The binder covered a surface formed by two helical stretches and a nearby loop of its target, a predicted thioesterase of non-ribosomal peptide biosynthesis from Ruminococcus. One stretch presented basic and small polar side chains, while the loop and the other stretch offered hydrophobic ones with acidic neighbors.

Target sequence, possibly a single domain: MVLFFLPHAGGSAKSYCTFKRYLPRDLKVVPMELSGRFIRSGEPLLTEVSACVADLIQTHRLLLEQEPYALFGHSMGTLLAAELIRQTRTAGLPTPRHAFMSGRCAPCDGTRMLNADHLSDEELVQFFAQGGLSTAIPDTDPELRRMLNRILCTDVRMADRFALTPEEAPFGCDITVLYGKEDHILRNVDLRGWDRFTGGKCDYFGFSGGHFFFAQHLKEICGLITERIC

Starting design, a 79-residue minibinder: GLSNEEKLEILREKVKELKKAVDKMKSLEEAEKYYEILRAIYIEAIDLFAEIDDDKEFDNEILFPLFRIVKRIFDFLAR

The predicted pose of the binder on its target:
């Protein structure tokens, strides 16, 4: 069994390696890193969710074909997960045994979380920092800061543009939805849109904390994961 | 065996040595070699990160320096 982690906007896949601490050792944890950032910064920075997912499928194809797997997506990562299910089904590849959707509503039409096209990079960075939607970026290295902000803004804009209907990506698996009870991005949002993506179970679990609530609940969340895929 | 603090110090030294080598690199062959060394260090770093709780200090001392070195290597290759 493989568990793939799909990252939030502007984030590194390394942020999810701490989950390994509370997961069974025979569960293979694979954080998926998008092109154009961090260790992959020599590759093109992609600007569409569909292109990012096509790249991730290509770079992980053997594991996707060889072993049963599950997906864990956080924030933008939930969109990557949904699109990965769509593309694997279209290509006749194996699809996941379970989908964990953390920190975001479903990508149905009319569910845009922001109107990012009307904001400058500086406004987007401030909005995400002010809303607790991004991790802190160090002020001591302006070049690194500019690089990380460019990645964040690119990711936010492509996530904001992305939409997917249940008819385009019916999931053949159960869904577990996770969220922070104090996550301001979800304040006026109906999370039950995820129900429409599966004919199976779609369970919802709220945790204390904001957008990055999972950092404070790793053991309990890993227990939920283990129960559903192990 | 080595403690997590000892492993972290070893990683700090590897990052410093790689940075020195990359600062002096003169050829595409060297740049490709140093990228492979960097990938090995990154795997080692990610394995250690999974065992520790202090992600802010780890980012500042290990991962962000590695990301700066990656950028330096690919800027060289793009010339």
């Amino acid at each position: 069994m493989v568990l793939f982690f799909l990252p939030h906007a502007g984030g590194s896949a390394k942020s999810y390696c701490t989950f390994k601490r509370y997961l069974p050792r025979d569960l293979k944890v694979v954080p998926m890193e998008l092109s154009g950032r961090f260790i992959r910064s020599g590759e093109p920075l992609l600007t569409e969710v569909s292109a990012c997912v096509a790249d991730l499928i290509q770079t992980h194809r053997l594991l996707l074909e060889q072993e049963p797997y599950a997906l864990f997506g956080h924030s933008m990562g939930t969109l990557l997960a949904a699109e990965l299910i769509r593309q694997t089904r279209t290509a006749g590849l194996p699809t996941p045994r379970h989908a964990f959707m953390s920190g975001r509503c479903a990508p149905c039409d009319g569910t845009r979380m922001l109107n990012a096209d009307h904001l400058s990079d500086e406004e987007l960075v401030q909005f995400f920092a002010q809303g607790g939607l991004s991790t802190a970026i160090p002020d001591t290295d302006p070049e690194l800061r500019r690089m990380l902000n460019r990645i964040l803004c690119t990711d936010v804009r492509m996530a904001d543009r992305f939409a997917l209907t249940p008819e385009e990506a019916p999931f053949g698996c159960d869904i577990t939805v996770l969220y922070g009870k104090e996550d301001h991005i979800l304040r006026n949002v109906d999370l039950r849109g995820w129900d429409r993506f599966t004919g199976g179970k779609c369970d919802y679990f709220g945790f204390s904390g904001g957008h990055f609530f999972f950092a404070q609940h790793l053991k309990e969340i890993c227990g939920l994961i283990t129960e559903r895929i192990c | 065996g080595l403690s997590n603090e000892e492993k972290l110090e070893i990683l700090r030294e590897k990052v410093k040595e790689l940075k020195k080598a990359v600062d002096k690199m003169k050829s595409l062959e060297e740049a490709e070699k140093y990228y492979e060394i960097l990938r090995a260090i990154y795997i080692e770093a990610i394995d250690l990160f999974a065992e520790i709780d202090d992600d802010k200090e780890f980012d500042n001392e290990i991962l962000f320096p590695l990301f700066r070195i990656v950028k330096r290597i690919f800027d060289f290759l793009a010339r």

The binder's second and third helices lay across this surface, reaching target Lys14 and Arg21 on the first stretch, Phe38 and Ile39 on the loop, and Leu144 on the other stretch. All structures and binding outcomes here were computed, and none was measured. Each design was made from the best one so far, called the parent, and compared with it.

## Design 1: Ile52 to Met

Changing Ile52 to Met left predicted affinity about the same. In the loop between the binder's second and third helices, Ile52 had only grazed target Arg21. Met52 made a backbone hydrogen bond to it, with no evident benefit, and the parent stayed.

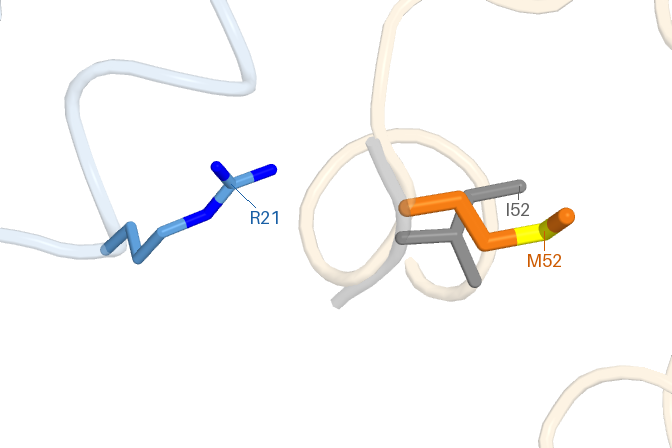
Ile52 to Met beside target Arg21, with the old side chain gray, the new one orange and target residues blue. Each close-up shows one of several predicted models, with close polar atoms joined by dashes; the text goes by what most predictions agree on, which may be fewer bonds.

## Design 2: Asp53 to Thr

Applied to the parent, Asp53 to Thr was predicted to be binding-neutral. Asp53, in the same binder loop, had formed a salt bridge with target Arg21, which uncharged Thr scarcely reached. That ion pair seemed dispensable here. The edit was not kept.

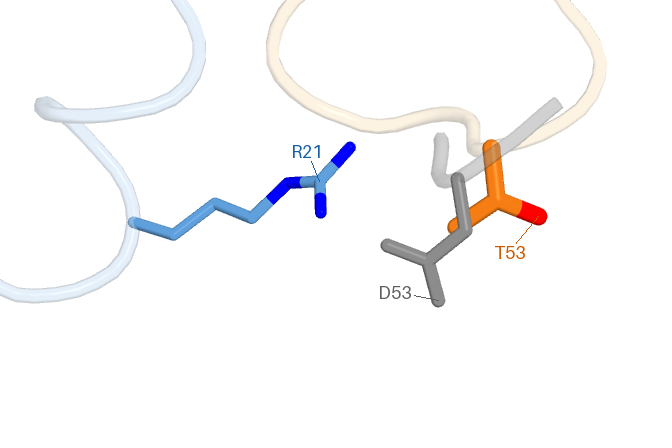
Asp53 to Thr beside target Arg21.

## Design 3: Phe74 to Ala

Phe74 to Ala was flagged as likely making no difference to predicted affinity. Both side chains rested against target Gly42 from the binder's third helix, so the ring apparently added little. The parent stayed.

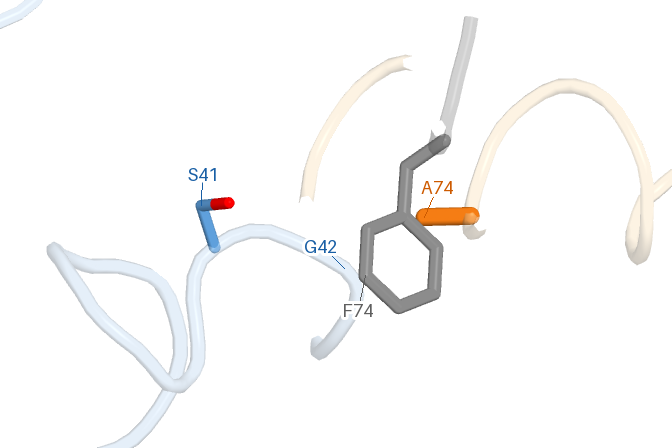
Phe74 to Ala near target Ser41 and Gly42.

## Design 4: Asp59 to Pro

Changing Asp59 to Pro lowered predicted affinity sharply. From the binder's third helix, Asp59 had paired with the charge of target Lys14. With Pro, the binder could not be placed reliably at all. Proline lacks both the charge and a backbone NH, so it may have disturbed the helix as well as the pairing. It was dropped.

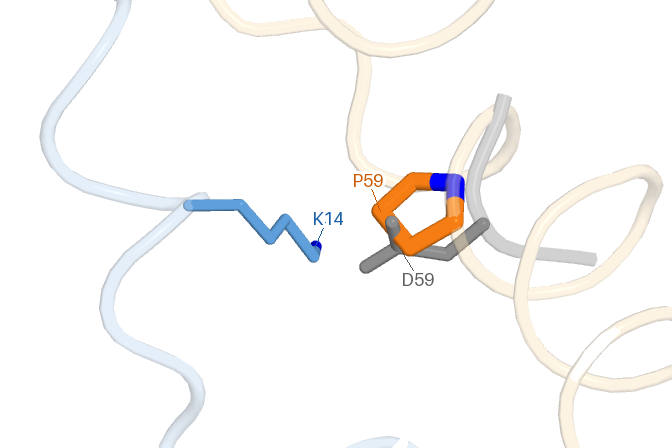
Asp59 to Pro beside target Lys14.

## Design 5: Leu38 to Phe, Phe49 to Trp, Phe67 to Val

Together, Leu38 to Phe, Phe49 to Trp and Phe67 to Val disfavored predicted binding. On the binder's second helix, Phe38 still met target Ile39, while Trp49 kept target Thr18 but exchanged Lys14 for Ser15. On the third helix, Val67 kept target Phe38 and added Leu144 and Met147. The contacts did not single out a cause, and the set was dropped.

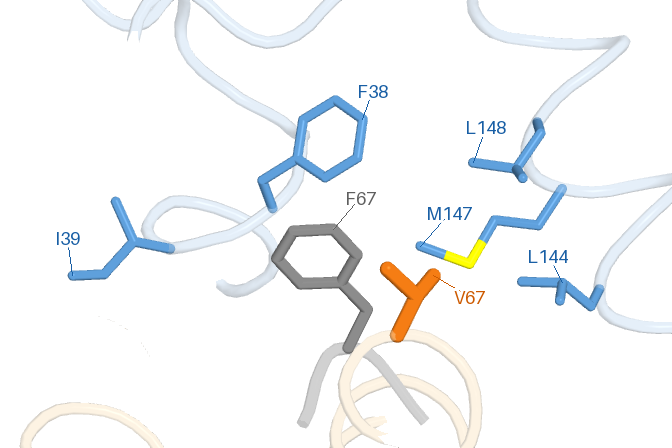
Phe67 to Val among target Phe38, Ile39, Leu144, Met147 and Leu148.

## Design 6: Tyr42 to Gln

Tyr42 to Gln came out as roughly neutral for predicted affinity. Tyr42, on the binder's second helix, had leaned on target Ile39. Gln kept that contact and hydrogen-bonded to target Ile39 and Ser41, but the pose shifted. Binder Arg39 gained a salt bridge with target Glu43, while binder Ile46 left target Cys17 and binder Phe67 left target Phe38. Gains and losses may have cancelled, and the parent stayed.

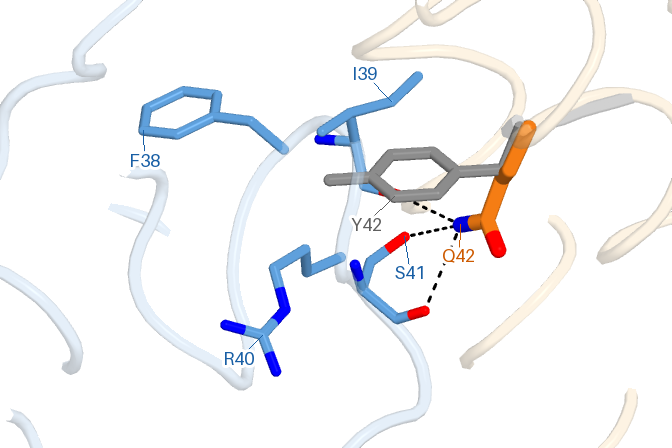
Tyr42 to Gln near target Phe38, Ile39, Arg40 and Ser41, with the old binder laid onto the new pose.

## Design 7: Ile43 to Asp, Asp47 to Glu, Ala50 to Gln

Changing Ile43 to Asp, Asp47 to Glu and Ala50 to Gln raised predicted affinity. All lay on the binder's second helix. Neither Asp43 nor Glu47 held a lasting target contact, though Asp47 had brushed target Lys20. The longer Gln50 lay against that lysine, where Ala had met target Cys17.

Elsewhere, binder Asp55 gained a salt bridge with target Lys14, binder Phe58 settled against the same lysine, and binder Phe67 reached target Ser41, while binder Ile46 left Cys17. Better seating around Lys14 may have explained the gain, but no single edit could be credited. This became the parent.

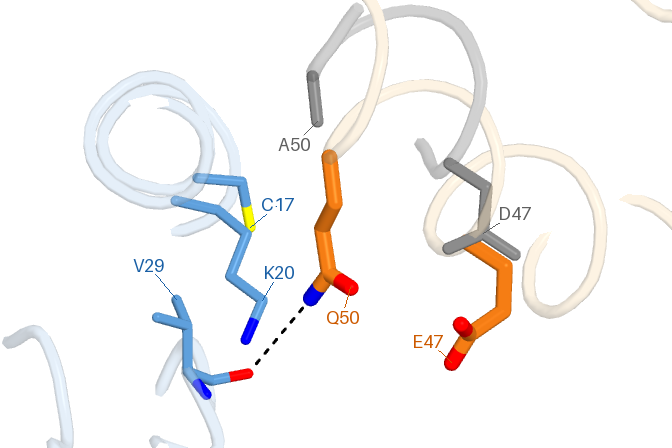
Ala50 to Gln and Asp47 to Glu near target Cys17, Lys20 and Val29.

## Design 8: Leu66 to Ile

Applied to the new parent, Leu66 to Ile was predicted to be binding-neutral. Leu66, on the binder's third helix, had no persistent target contact, and Ile just grazed target Ile39. Binder Phe49 also picked up target Ser15. The edit was not kept.

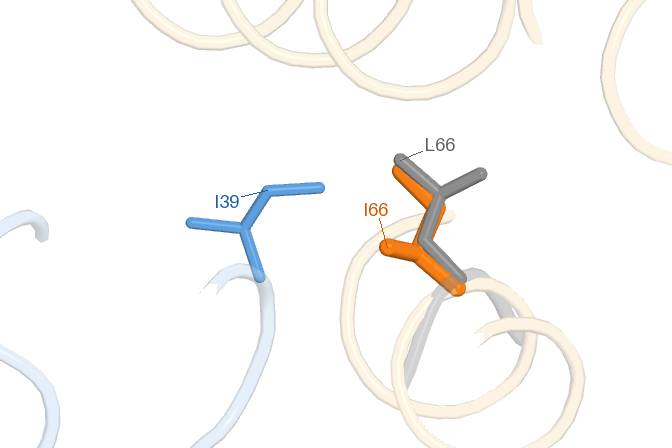
Leu66 to Ile near target Ile39.

## Design 9: Asp59 to Glu

Asp59 to Glu was flagged for a large predicted loss of affinity. Glu kept the charge but lost the salt bridge to target Lys14. Binder Asp55 and Phe58 also let go of that lysine, and binder Tyr35 lost its hydrogen bond to the backbone of target Ile39. Taken with the Pro result, this suggested that the site needed the short reach of Asp as well as its charge. The parent stayed.

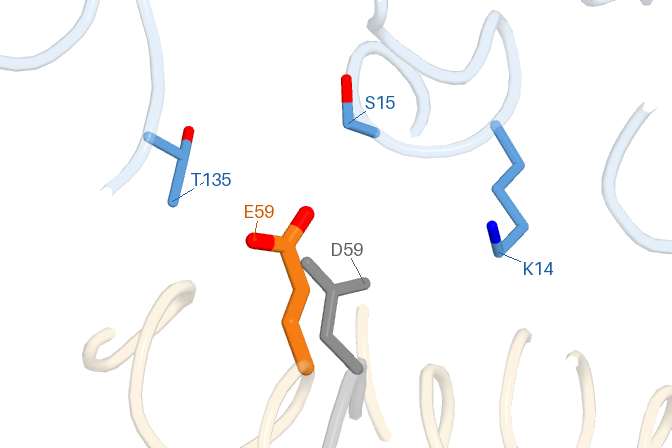
Asp59 to Glu near target Lys14, Ser15 and Thr135.

## Design 10: Tyr42 to Asp

Changing Tyr42 to Asp left predicted affinity about level. Asp42 still touched target Ile39 and formed a salt bridge with target Lys14, which binder Asp55, Phe58 and Asp59 all released. Binder Gln50, Asp53 and Leu63 gained contacts with target Arg21, Tyr22 and Ser12, respectively. The new acid may have stood in for the lysine's old partners. The edit was not kept.

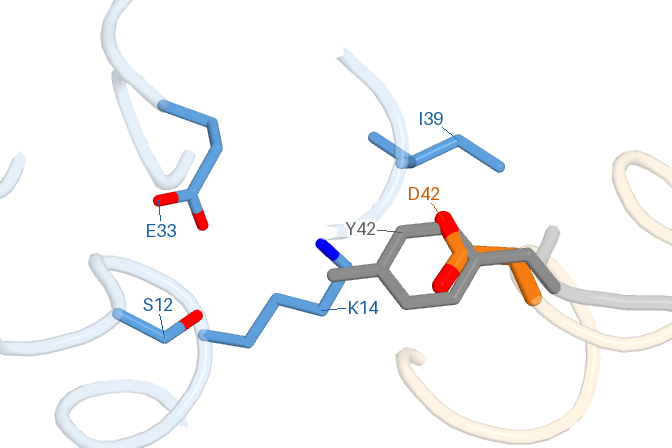
Tyr42 to Asp among target Ser12, Lys14, Glu33 and Ile39.

## Design 11: Phe49 to Tyr, Asp55 to Asn, Phe67 to Tyr

Applied together, Phe49 to Tyr, Asp55 to Asn and Phe67 to Tyr disfavored predicted binding. Tyr49 added a hydrogen bond to target Lys14, but neutral Asn55, in the binder's loop, lost the salt bridge to Lys14 and the hydrogen bond to target Ser15.

In this parent, Phe67 had nestled among target Phe38, Ser41, Leu144, Met147, Leu148 and Ile151, whereas Tyr67 met only Phe38 and Ile39. A hydroxyl may have suited that greasy pocket poorly, though the edits could not be separated. All were dropped.

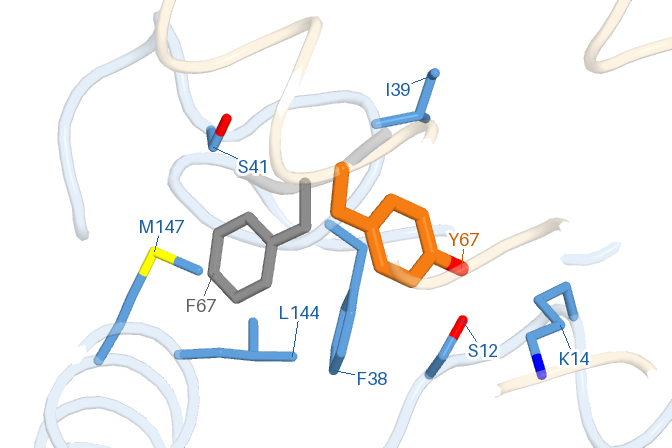
Phe67 to Tyr with target residues including Phe38, Ile39, Ser41, Leu144 and Met147.

## Design 12: Phe49 to Val

Phe49 to Val was flagged for a predicted gain in affinity. The ring had covered target Lys14, Cys17 and Thr18, while Val touched only Cys17. Binder Asp53 now lay against target Tyr22 and hydrogen-bonded to it. Less bulk perhaps let the binder's loop settle closer, which was compatible with Trp and Tyr appearing here only in poorer designs. This became the parent.

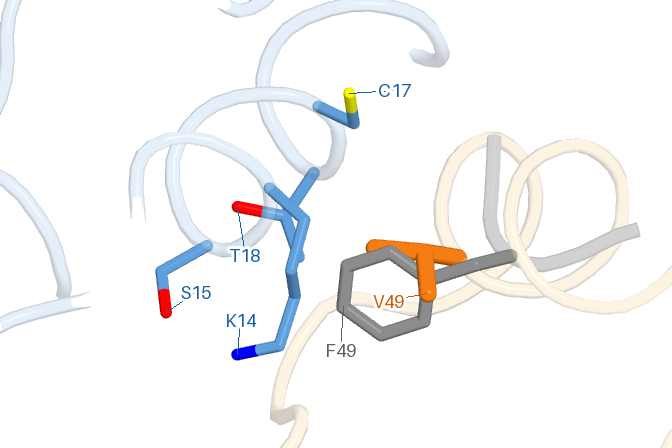
Phe49 to Val near target Lys14, Ser15, Cys17 and Thr18.

## Design 13: Ile52 to Met

On this parent, changing Ile52 to Met again left predicted affinity about the same. Both side chains only skimmed target Thr18 and Arg21. Binder Asp53 stopped nestling against target Tyr22, at no evident cost. The parent stayed.

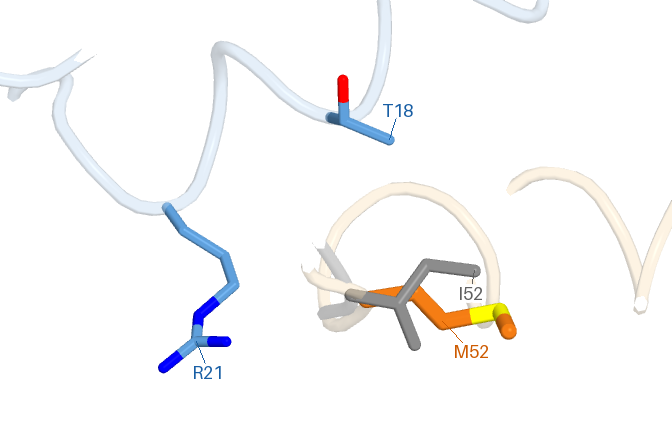
Ile52 to Met near target Thr18 and Arg21.

## Design 14: Ile52 to Val

Applied to the parent, Ile52 to Val strongly disfavored predicted binding. Val still grazed target Arg21 but no longer Thr18, too small a change to explain the drop. However, binder Asp53 lost target Tyr22 entirely, and binder Gln50 replaced Val49 against target Cys17. Since Met was tolerated, position 52 may have needed a larger side chain than Val to support the binder's loop. The edit was dropped.

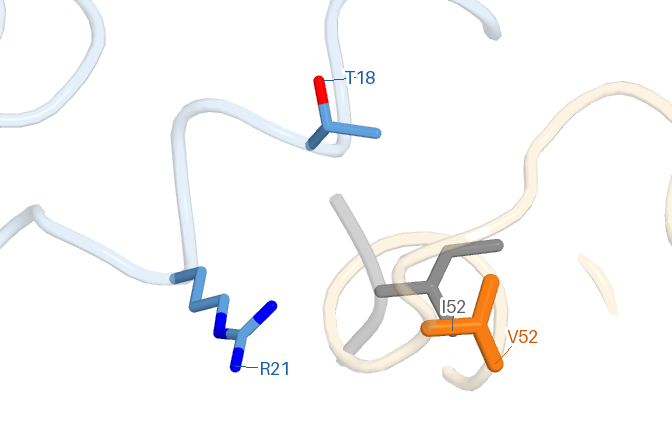
Ile52 to Val near target Thr18 and Arg21.

## Design 15: Phe67 to Ile

Phe67 to Ile was flagged for a predicted loss of affinity. The ring had spanned target Arg37, Phe38, Ser41, Leu144, Met147, Leu148 and Ile151. Ile reached only Phe38, and binder Val70 lost target Ile39. With the earlier Val and Tyr designs, this suggested a pocket suited to a broad, wholly nonpolar ring. The parent stayed.

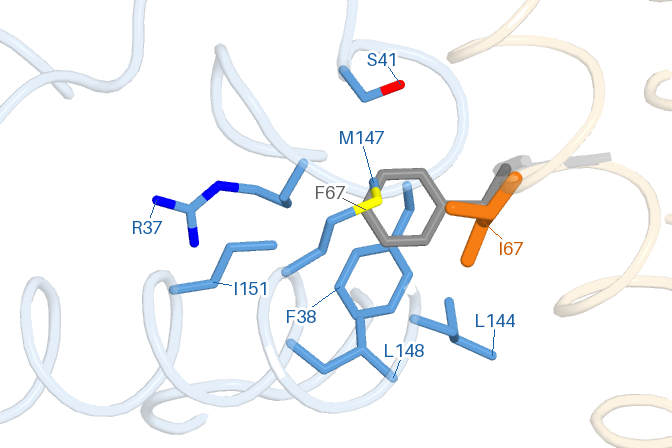
Phe67 to Ile among target Arg37, Phe38, Ser41, Leu144, Met147, Leu148 and Ile151.

## Design 16: Leu66 to Ile

This time, changing Leu66 to Ile raised predicted affinity. As before, Ile just grazed target Ile39, where Leu had no lasting contact. Now, though, binder Arg39 met target Ile39, binder Gln50 met target Val29, and binder Val70 met target Ser41. The benefit appeared indirect and may have depended on Val49, which was absent in design 8. The edit was kept.

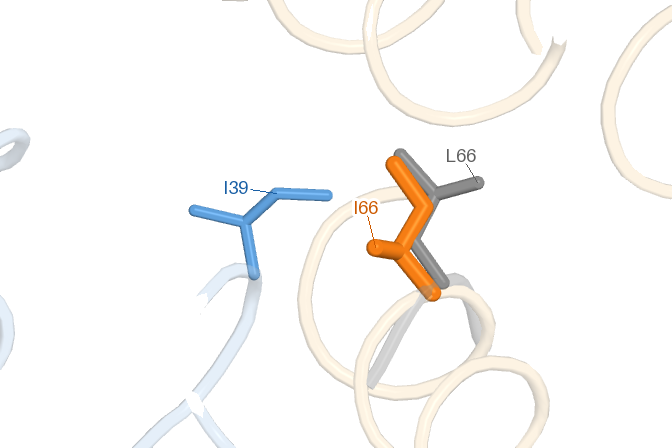
Leu66 to Ile beside target Ile39.

## The final design

Design 16 was the best overall, carrying Ile43 to Asp, Asp47 to Glu, Phe49 to Val, Ala50 to Gln and Leu66 to Ile. It was predicted to bind far better than the start, with a confidently modelled interface.

Final sequence: GLSNEEKLEILREKVKELKKAVDKMKSLEEAEKYYEILRAIYDEAIELVQEIDDDKEFDNEILFPIFRIVKRIFDFLAR

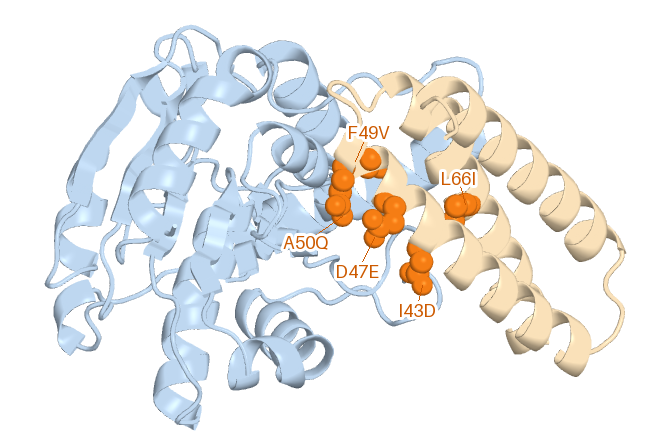
The final complex, with the target pale blue, the binder pale orange and side chains that differ from the start as orange spheres.

## What this target wanted

The predictions favored acidic partners for target Lys14, supplied by binder Asp59 and Asp55, with Ile46, Phe58 and Leu63 enclosing its side chain. They also favored Phe at binder position 67, in the pocket between target Phe38 and the helix bearing Met147, Leu148 and Ile151. Around target Ile39, the final binder used a hydrogen bond from Tyr35 and packing from Leu38, Arg39, Tyr42 and Val70, although position 42 tolerated Gln or Asp and the ring at 74 was dispensable.

On the binder's second helix and the loop after it, the models preferred a small Val at 49 and Ile or Met at 52, leaving Asp53 able to reach target Tyr22. Gln50 helped only as part of a set, and Ile66 only on the later parent. The predictions argued against Pro or Glu at 59, Val at 52 and Ile at 67. Less certainly, since these came in groups, they also disfavored Val or Tyr at 67, larger rings at 49 and removing the charge at 55.